# Mutating a minibinder against a gene transfer agent family protein

The target is a gene transfer agent family protein from Alphaproteobacteria.

Target sequence: MTHRVSKIWAGGEHDFALGLAELRALQKNCDAGPEVIMTRLRVGSWMVDDVIEVLRLGLIGAEMEPKEAGPLVTRTFEQYGAYALKLVAYEVITAALIVEADDPVGEPDGVEPMANRENGNSPESTVPGP

Starting binder sequence: SDAADEMIEKLRKQLYRLLRENFRLYKRLERAAKNGDPEEAAALRDRLDELERISLYYNARWEYFRKRRKRR

Folding the sequences together gives this model.
Amino acid sequence: MTHRVSKIWAGGEHDFALGLAELRALQKNCDAGPEVIMTRLRVGSWMVDDVIEVLRLGLIGAEMEPKEAGPLVTRTFEQYGAYALKLVAYEVITAALIVEADDPVGEPDGVEPMANRENGNSPESTVPGP
Amino acid sequence: SDAADEMIEKLRKQLYRLLRENFRLYKRLERAAKNGDPEEAAALRDRLDELERISLYYNARWEYFRKRRKRR
């Protein structure tokens, strides 16, 4: 589970992971490097296959059976449309290409950071909501 | 651990609510674009951007607590 990301998305609750084999397949199938695909997803110039193939190969890389992954993504795309899926695709490929160095999301520092601990405290109430 | 389980379920429910709202806003954006209403389309894109940022935050928190629970 080391390189996986877990997502709740229009297709359900699944893990995604793009390892080297999946990145090479993505590059071949979309005829573009993964960074180009990631950039297209960010700026809105993506192709349908950018979204579909990132999600499909992400599911396969997280060990979903290939014959299950394709139909799941296609069915979800047909039901909800590309815009509903593009954010998840962007997050999946970003996780594969860019290591997130930020850890403040909901983090207590391994223990409750309450009692005015050196790096935060606040432990008790660790569920922030916007 | 019970607190962690409660947090995970609370975050999960929040994420499903955000997913449904995101879908509704995308459908409104699609209609605004079709009707040629650029002011509404721009406002909806802004709302969608905000909703996407919020969804990223809650998903990261949901994933964080799930990983910590698994260590037990």

All structures and outcomes here are computed predictions, and none has been tested by experiment.

## Step 1: F23→Y and K67→F

Binder F23, in helix 1, packs against target Y80, while K67, in helix 2, grazes target R4. The double mutant ranks far lower, and the starting design remains the parent sequence. No reliable pose emerges, so contacts cannot show whether the added hydroxyl or the exchange of a charge for a ring is responsible.

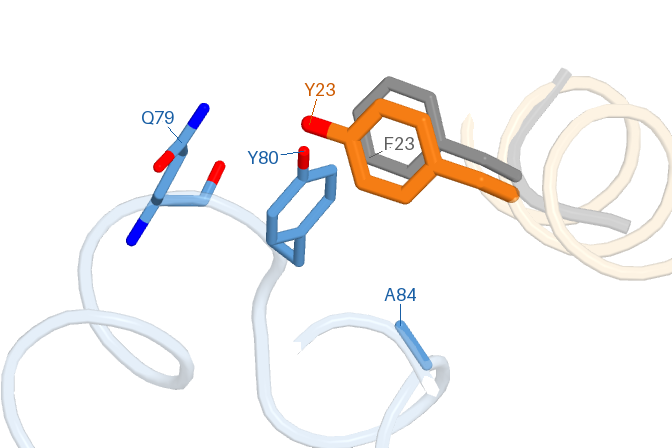
F23→Y is laid onto the earlier pose near target Q79, Y80 and A84, with the old side chain gray, the new one orange and target residues blue. In every panel, a dashed line is a polar contact in that particular model; the text follows the consensus of the predictions, so the two can differ.

## Step 2: F23→L and L48→V

F23, the ring against target Y80, becomes aliphatic, and L48, which has no steady target contact, is shortened. This pair is computed to be favorable and gives the new parent sequence. L23 still meets Y80. In a shifted pose, binder L29 gains target Y83, while N59 loses its hydrogen bond to the target I8 backbone. The smaller leucine may let helix 1 settle better, although V48 could contribute indirectly.

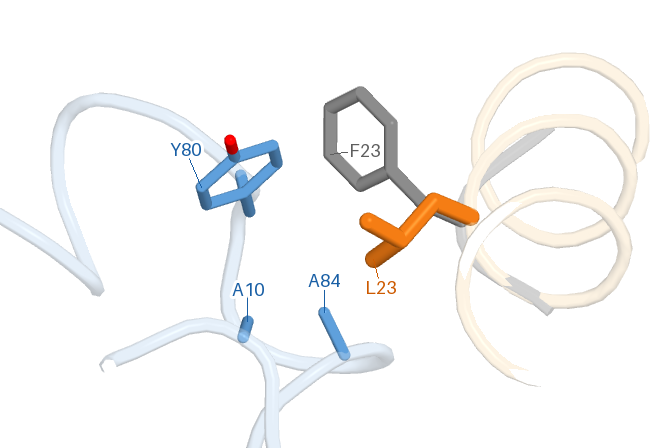
F23→L is shown near target A10, Y80 and A84, with the old binder laid onto the new pose.

## Step 3: R12→V and L19→M

In helix 1, R12 packs on target I8 and forms a salt bridge with E13, and L19 lies against target W9 and A10. Changing both is strongly unfavorable in the prediction, so neither mutation is kept. The complex has no dependable pose. Valine cannot make the salt bridge, a plausible cost, but methionine may also fit poorly.

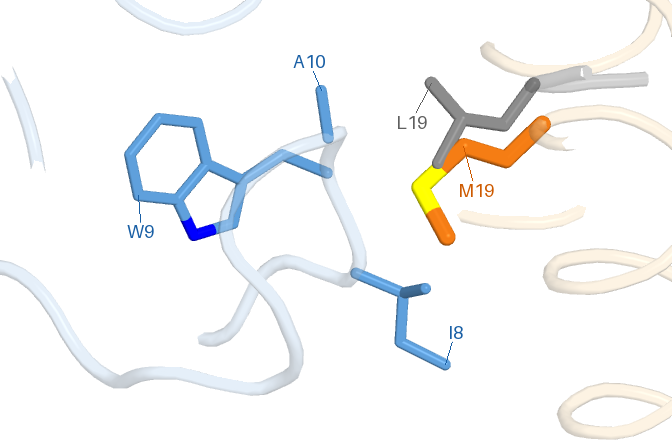
L19→M is shown with target I8, W9 and A10.

## Step 4: K10→R and W62→F

Binder K10 has no lasting contact, whereas W62, in helix 2, spans target strand residues S6, K7, I8 and E13. The variant ranks lower and is set aside. R10 is equally uninvolved, F62 reaches only I8, and binder N59 loses its hydrogen bond to the target S6 backbone. A phenyl ring is probably too small to cover the surface that the indole does.

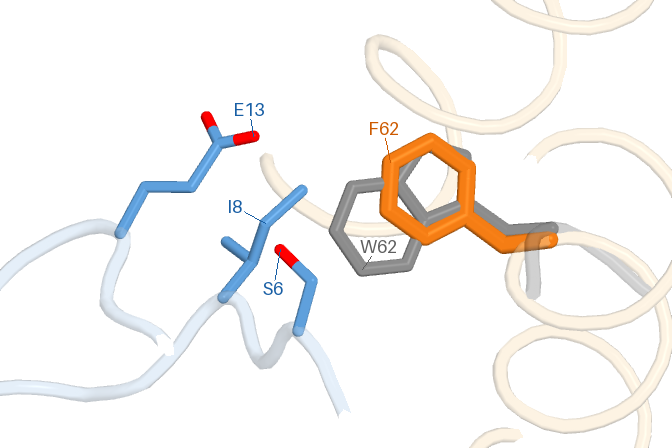
W62→F is shown near target S6, I8 and E13, with the old binder laid onto the new pose.

## Step 5: R45→K, F65→W and R66→K

Along helix 2, R45 brushes target Y83, F65 has no steady partner, and R66 hydrogen-bonds to target S6. The triple mutant ranks higher and becomes the parent sequence.

K45 makes no stable contact, K66 keeps the bond to S6, and W65 hydrogen-bonds to target E107. As the pose shifts, binder Y57 bonds to the target G110 backbone, and Y58 both bonds to and packs on E112. The indole NH, a donor that phenylalanine lacks, may help draw in this acidic target loop, though no mutation is tested alone.

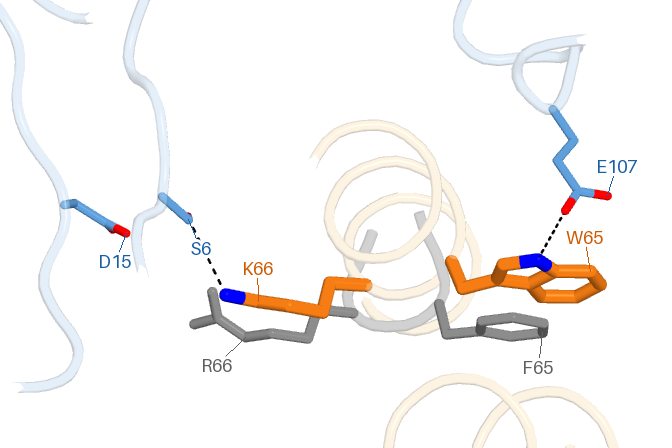
R66→K and F65→W are shown with target S6, D15 and E107.

## Step 6: R53→V, L56→N and W62→H

Binder R53 skims target P113, L56 packs on target E91, and W62 covers the strand around target I8. The result ranks far below the parent sequence, which stands. V53 has no steady contact, and N56 and H62 only graze the target. Binder K66 gains a salt bridge to target E13, but Y16 loses its bond to E13 and Y58 leaves E112. Smaller, more polar side chains at 56 and 62 probably give up too much packing.

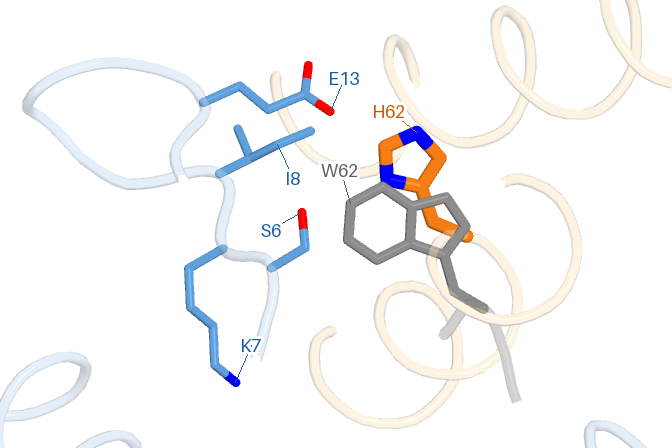
W62→H is shown with target S6, K7, I8 and E13.

## Step 7: L15→F and N59→D

Binder L15 rests on target I8, and N59 hydrogen-bonds to the target S6 backbone. Together the mutations are computed to be highly unfavorable and are discarded. With no trustworthy pose, the cause is uncertain. Aspartate lacks the amide donor of asparagine and brings a negative charge toward target E91, while phenylalanine demands more room.

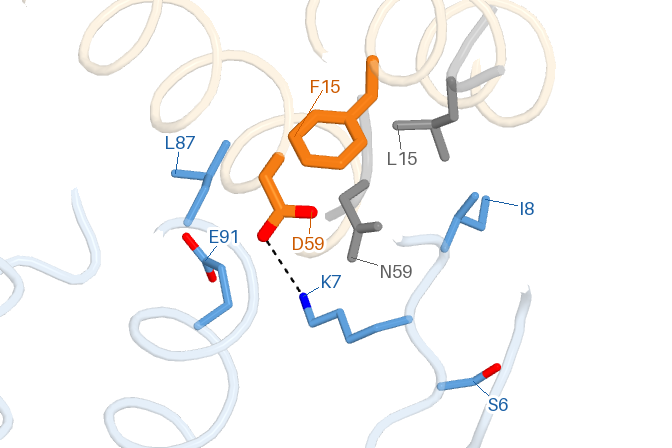
N59→D and L15→F are shown with target S6, K7, I8, L87 and E91.

## Step 8: L15→F and I54→V

The mutation at L15, beside target I8, is now paired with a shortening of I54, which packs on target P113. The ranking is essentially unchanged, and the parent sequence stays. F15 touches both I8 and W9, and V54 retains P113. Binder Y16 trades target E13 for backbone bonds to W9 and G12, L19 moves from W9 to A84, and L23 leaves Y80. Since F15 is tolerated here, N59→D is the likelier cause in step 7.

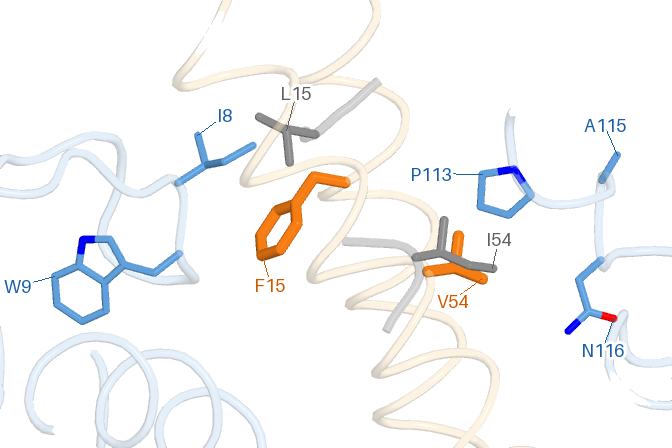
L15→F and I54→V are shown with target I8, W9, P113, A115 and N116.

## Step 9: Y26→I and W62→L

Binder Y26 packs on target helix residues Y83 and A84, and W62 lies across the target strand. This combination ranks lower and is not carried forward. I26 preserves the tyrosine's contacts, but L62 has no steady partner. Binder Y58 picks up target M114 while losing its bond to E112, and Y57 leaves G110 and P113. The missing indole is the more likely liability.

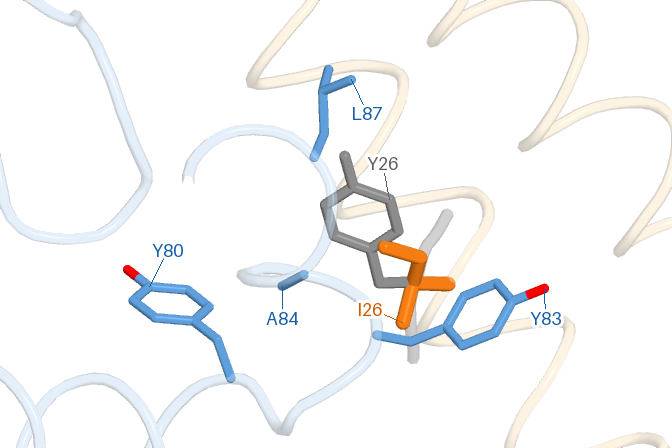
Y26→I is shown with target Y80, Y83, A84 and L87.

## Step 10: L19→R and Y26→D

Charges replace binder L19, which meets target W9 and A10, and Y26, which meets target Y83 and A84. The design falls far lower in rank and is dropped. R19 forms a salt bridge with target E91 and bonds to the I8 backbone, but sits near the like charge of K7. D26 pairs with target K86. The new ion pairs apparently cannot repay the lost nonpolar packing, which includes binder L23 against target Y80.

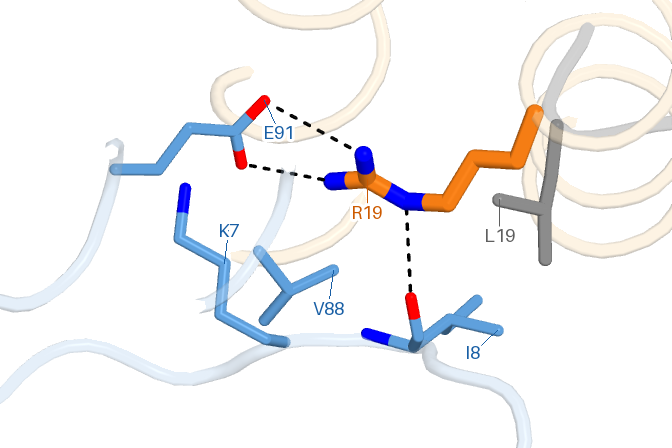
L19→R is shown near target K7, I8, V88 and E91, with the old binder laid onto the new pose.

## Step 11: E21→R and E63→L

Binder E21 makes no steady contact, while E63 packs on target V5 and hydrogen-bonds to the S6 backbone. The computed effect is unfavorable, leaving the parent sequence in place. R21 finds no partner, and L63 packs on V5 and S6 without the bond. Binder Y16 and Y57 also lose hydrogen bonds as the pose moves. The strand's backbone seems to need a polar partner that leucine cannot supply.

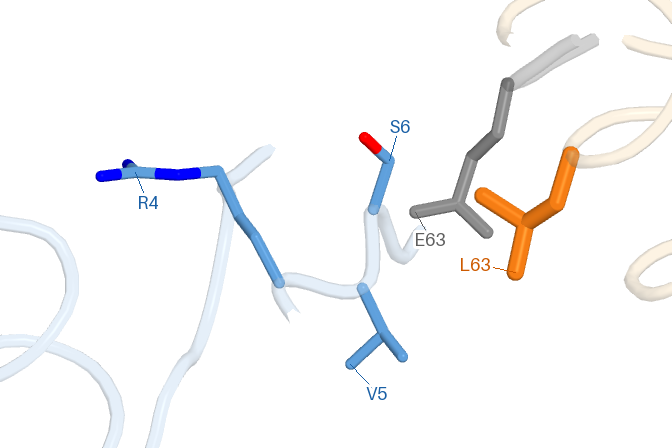
E63→L is shown with target R4, V5 and S6.

## Step 12: R20→S, Y26→V and Y57→A

Binder R20 has no regular partner, Y26 lies on target Y83 and A84, and Y57 bonds to the target G110 backbone while packing on E112 and P113. The variant ranks about level with the parent sequence, which is retained. S20 and A57 make no steady contact, and binder Y58 and R61 lose loop contacts too. V26 keeps Y83 and A84, and binder L23 gains target A10. Either these loop contacts matter little, or improved helix 1 packing offsets their loss.

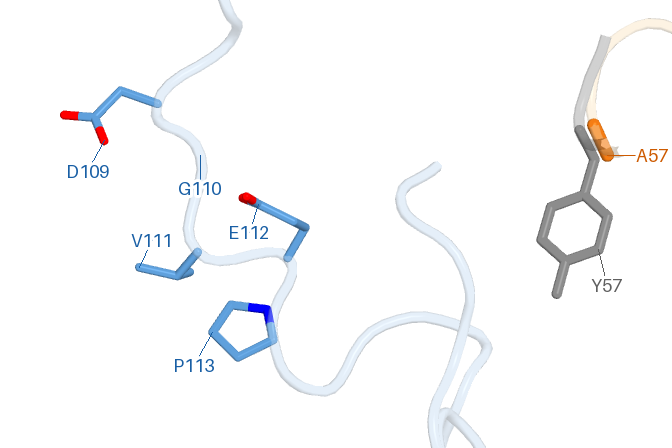
Y57→A is shown with target D109, G110, V111, E112 and P113.

## Step 13: L23→W, L56→A and Y58→H

In the parent sequence, L23 packs on target Y80 and A84, L56 on target E91, and Y58 bonds to target E112. These mutations prove very unfavorable in the model, and none is adopted. W23 keeps only Y80, A56 scarcely reaches E91, and H58 disengages. Binder N59 regains the target I8 backbone, but Y57 and R61 lose loop contacts. Excess bulk at 23 and too little at 56 may both disturb the fit.

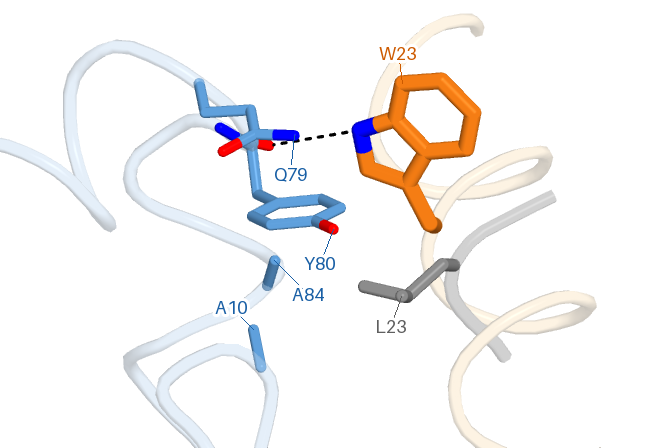
L23→W is shown with target A10, Q79, Y80 and A84.

## Step 14: E30→G, W62→L and E63→A

Binder E30 packs on target Y83, while W62 and E63 engage the target strand from V5 to I8. The mutant ranks much lower and is rejected. None of the new residues holds a steady contact, and binder Y57 and Y58 lose their loop bonds, although R71 gains a salt bridge with target D103. Stripping neighboring strand contacts is probably costly, and glycine may also destabilize helix 1.

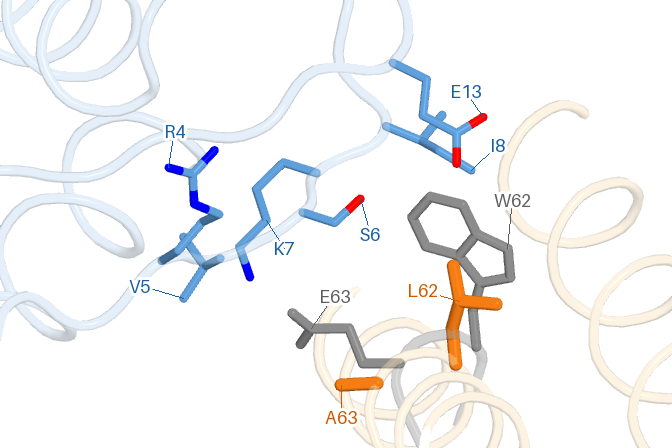
W62→L and E63→A are shown with target R4, V5, S6, K7, I8 and E13.

## Step 15: L19→F and Y64→I

Binder L19 sits against target W9 and A10, and Y64 against target G106, E107 and P108. A far lower ranking follows, so the parent sequence continues. No convincing pose is available to explain it. Phenylalanine might crowd position 19, or isoleucine might lack the flat face that tyrosine offers to the loop.

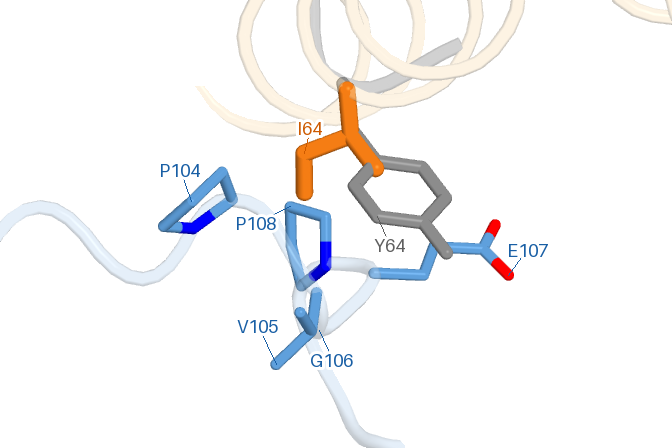
Y64→I is laid onto the earlier pose near target P104, V105, G106, E107 and P108.

## Step 16: R53→A and E63→K

Binder R53 lightly contacts target P113, and E63 meets target V5 and the S6 backbone. The pair is computed to be unfavorable and is not kept. Neither new residue has a steady contact, and binder Y57 and Y58 lose their loop bonds. Like leucine and alanine, lysine cannot accept a backbone hydrogen bond, and its charge may be unwelcome near target R4.

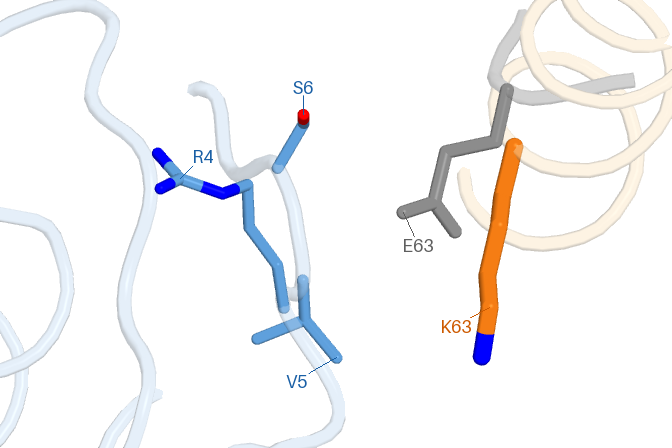
E63→K is shown with target R4, V5 and S6.

## Step 17: Y26→I and I54→Q

Binder Y26 packs on target Y83 and A84, and I54 on target P113. This variant ranks higher and takes over as the parent sequence. Both new residues keep those partners. Binder L23 gains target A10, and Y57 loses its bond to the G110 backbone. The A10 contact also appeared with V26, suggesting that a compact branched residue lets helix 1 sit closer, although Q54 may share the credit. The result strengthens the case against W62→L in step 9.

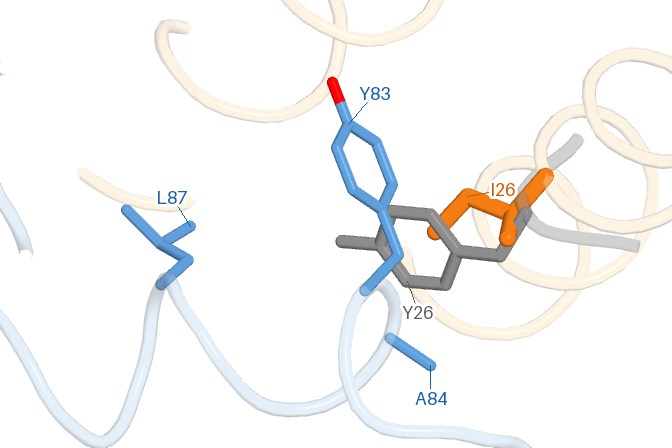
Y26→I is shown with target Y83, A84 and L87.

## The resulting design

The best design combines F23→L, Y26→I, R45→K, L48→V, I54→Q, F65→W and R66→K. It ranks far higher than the start, and its interface is predicted with confidence.

Final binder sequence: SDAADEMIEKLRKQLYRLLRENLRLIKRLERAAKNGDPEEAAALKDRVDELERQSLYYNARWEYWKKRRKRR

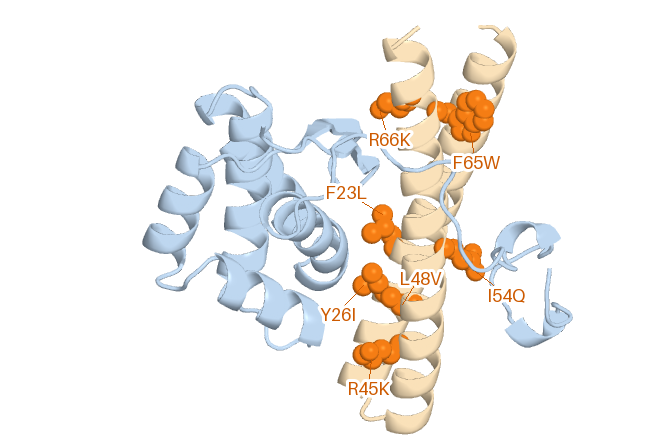
The whole final complex is shown with the target pale blue, the binder pale orange and side chains that differ from the start as orange spheres.

## What this target wants from a binder

Because every step combines mutations, preferences at single positions are inferences. In binder helix 1, the predictions favor moderate aliphatic side chains: L19 against target W9 and A10, L23 against A10 and Y80, and I26 against Y83 and A84. Position 15, on target I8, accepts leucine or phenylalanine. Binder R12 and Y16 supply polar partners for target E13.

In helix 2, the predictions favor the broad indole of W62 over the target strand, since every variant replacing it ranks lower. Beside it, N59 and E63 hydrogen-bond to the target S6 backbone. Binder L56 packs on target L87 and E91, and E52 pairs with K86. Against the target's acidic loop, binder Y64 covers G106 to P108, while R61 and R71 pair with E107 and D103. Binder Y57 appears more negotiable, and the W65 bond to E107 is not among the final design's steady contacts.

The predictions argue against shrinking binder residues 56 or 62, removing the acceptor at 63, placing aspartate at 59 or enlarging 23. They also disfavor charges at 19 and 26, even when those charges form salt bridges.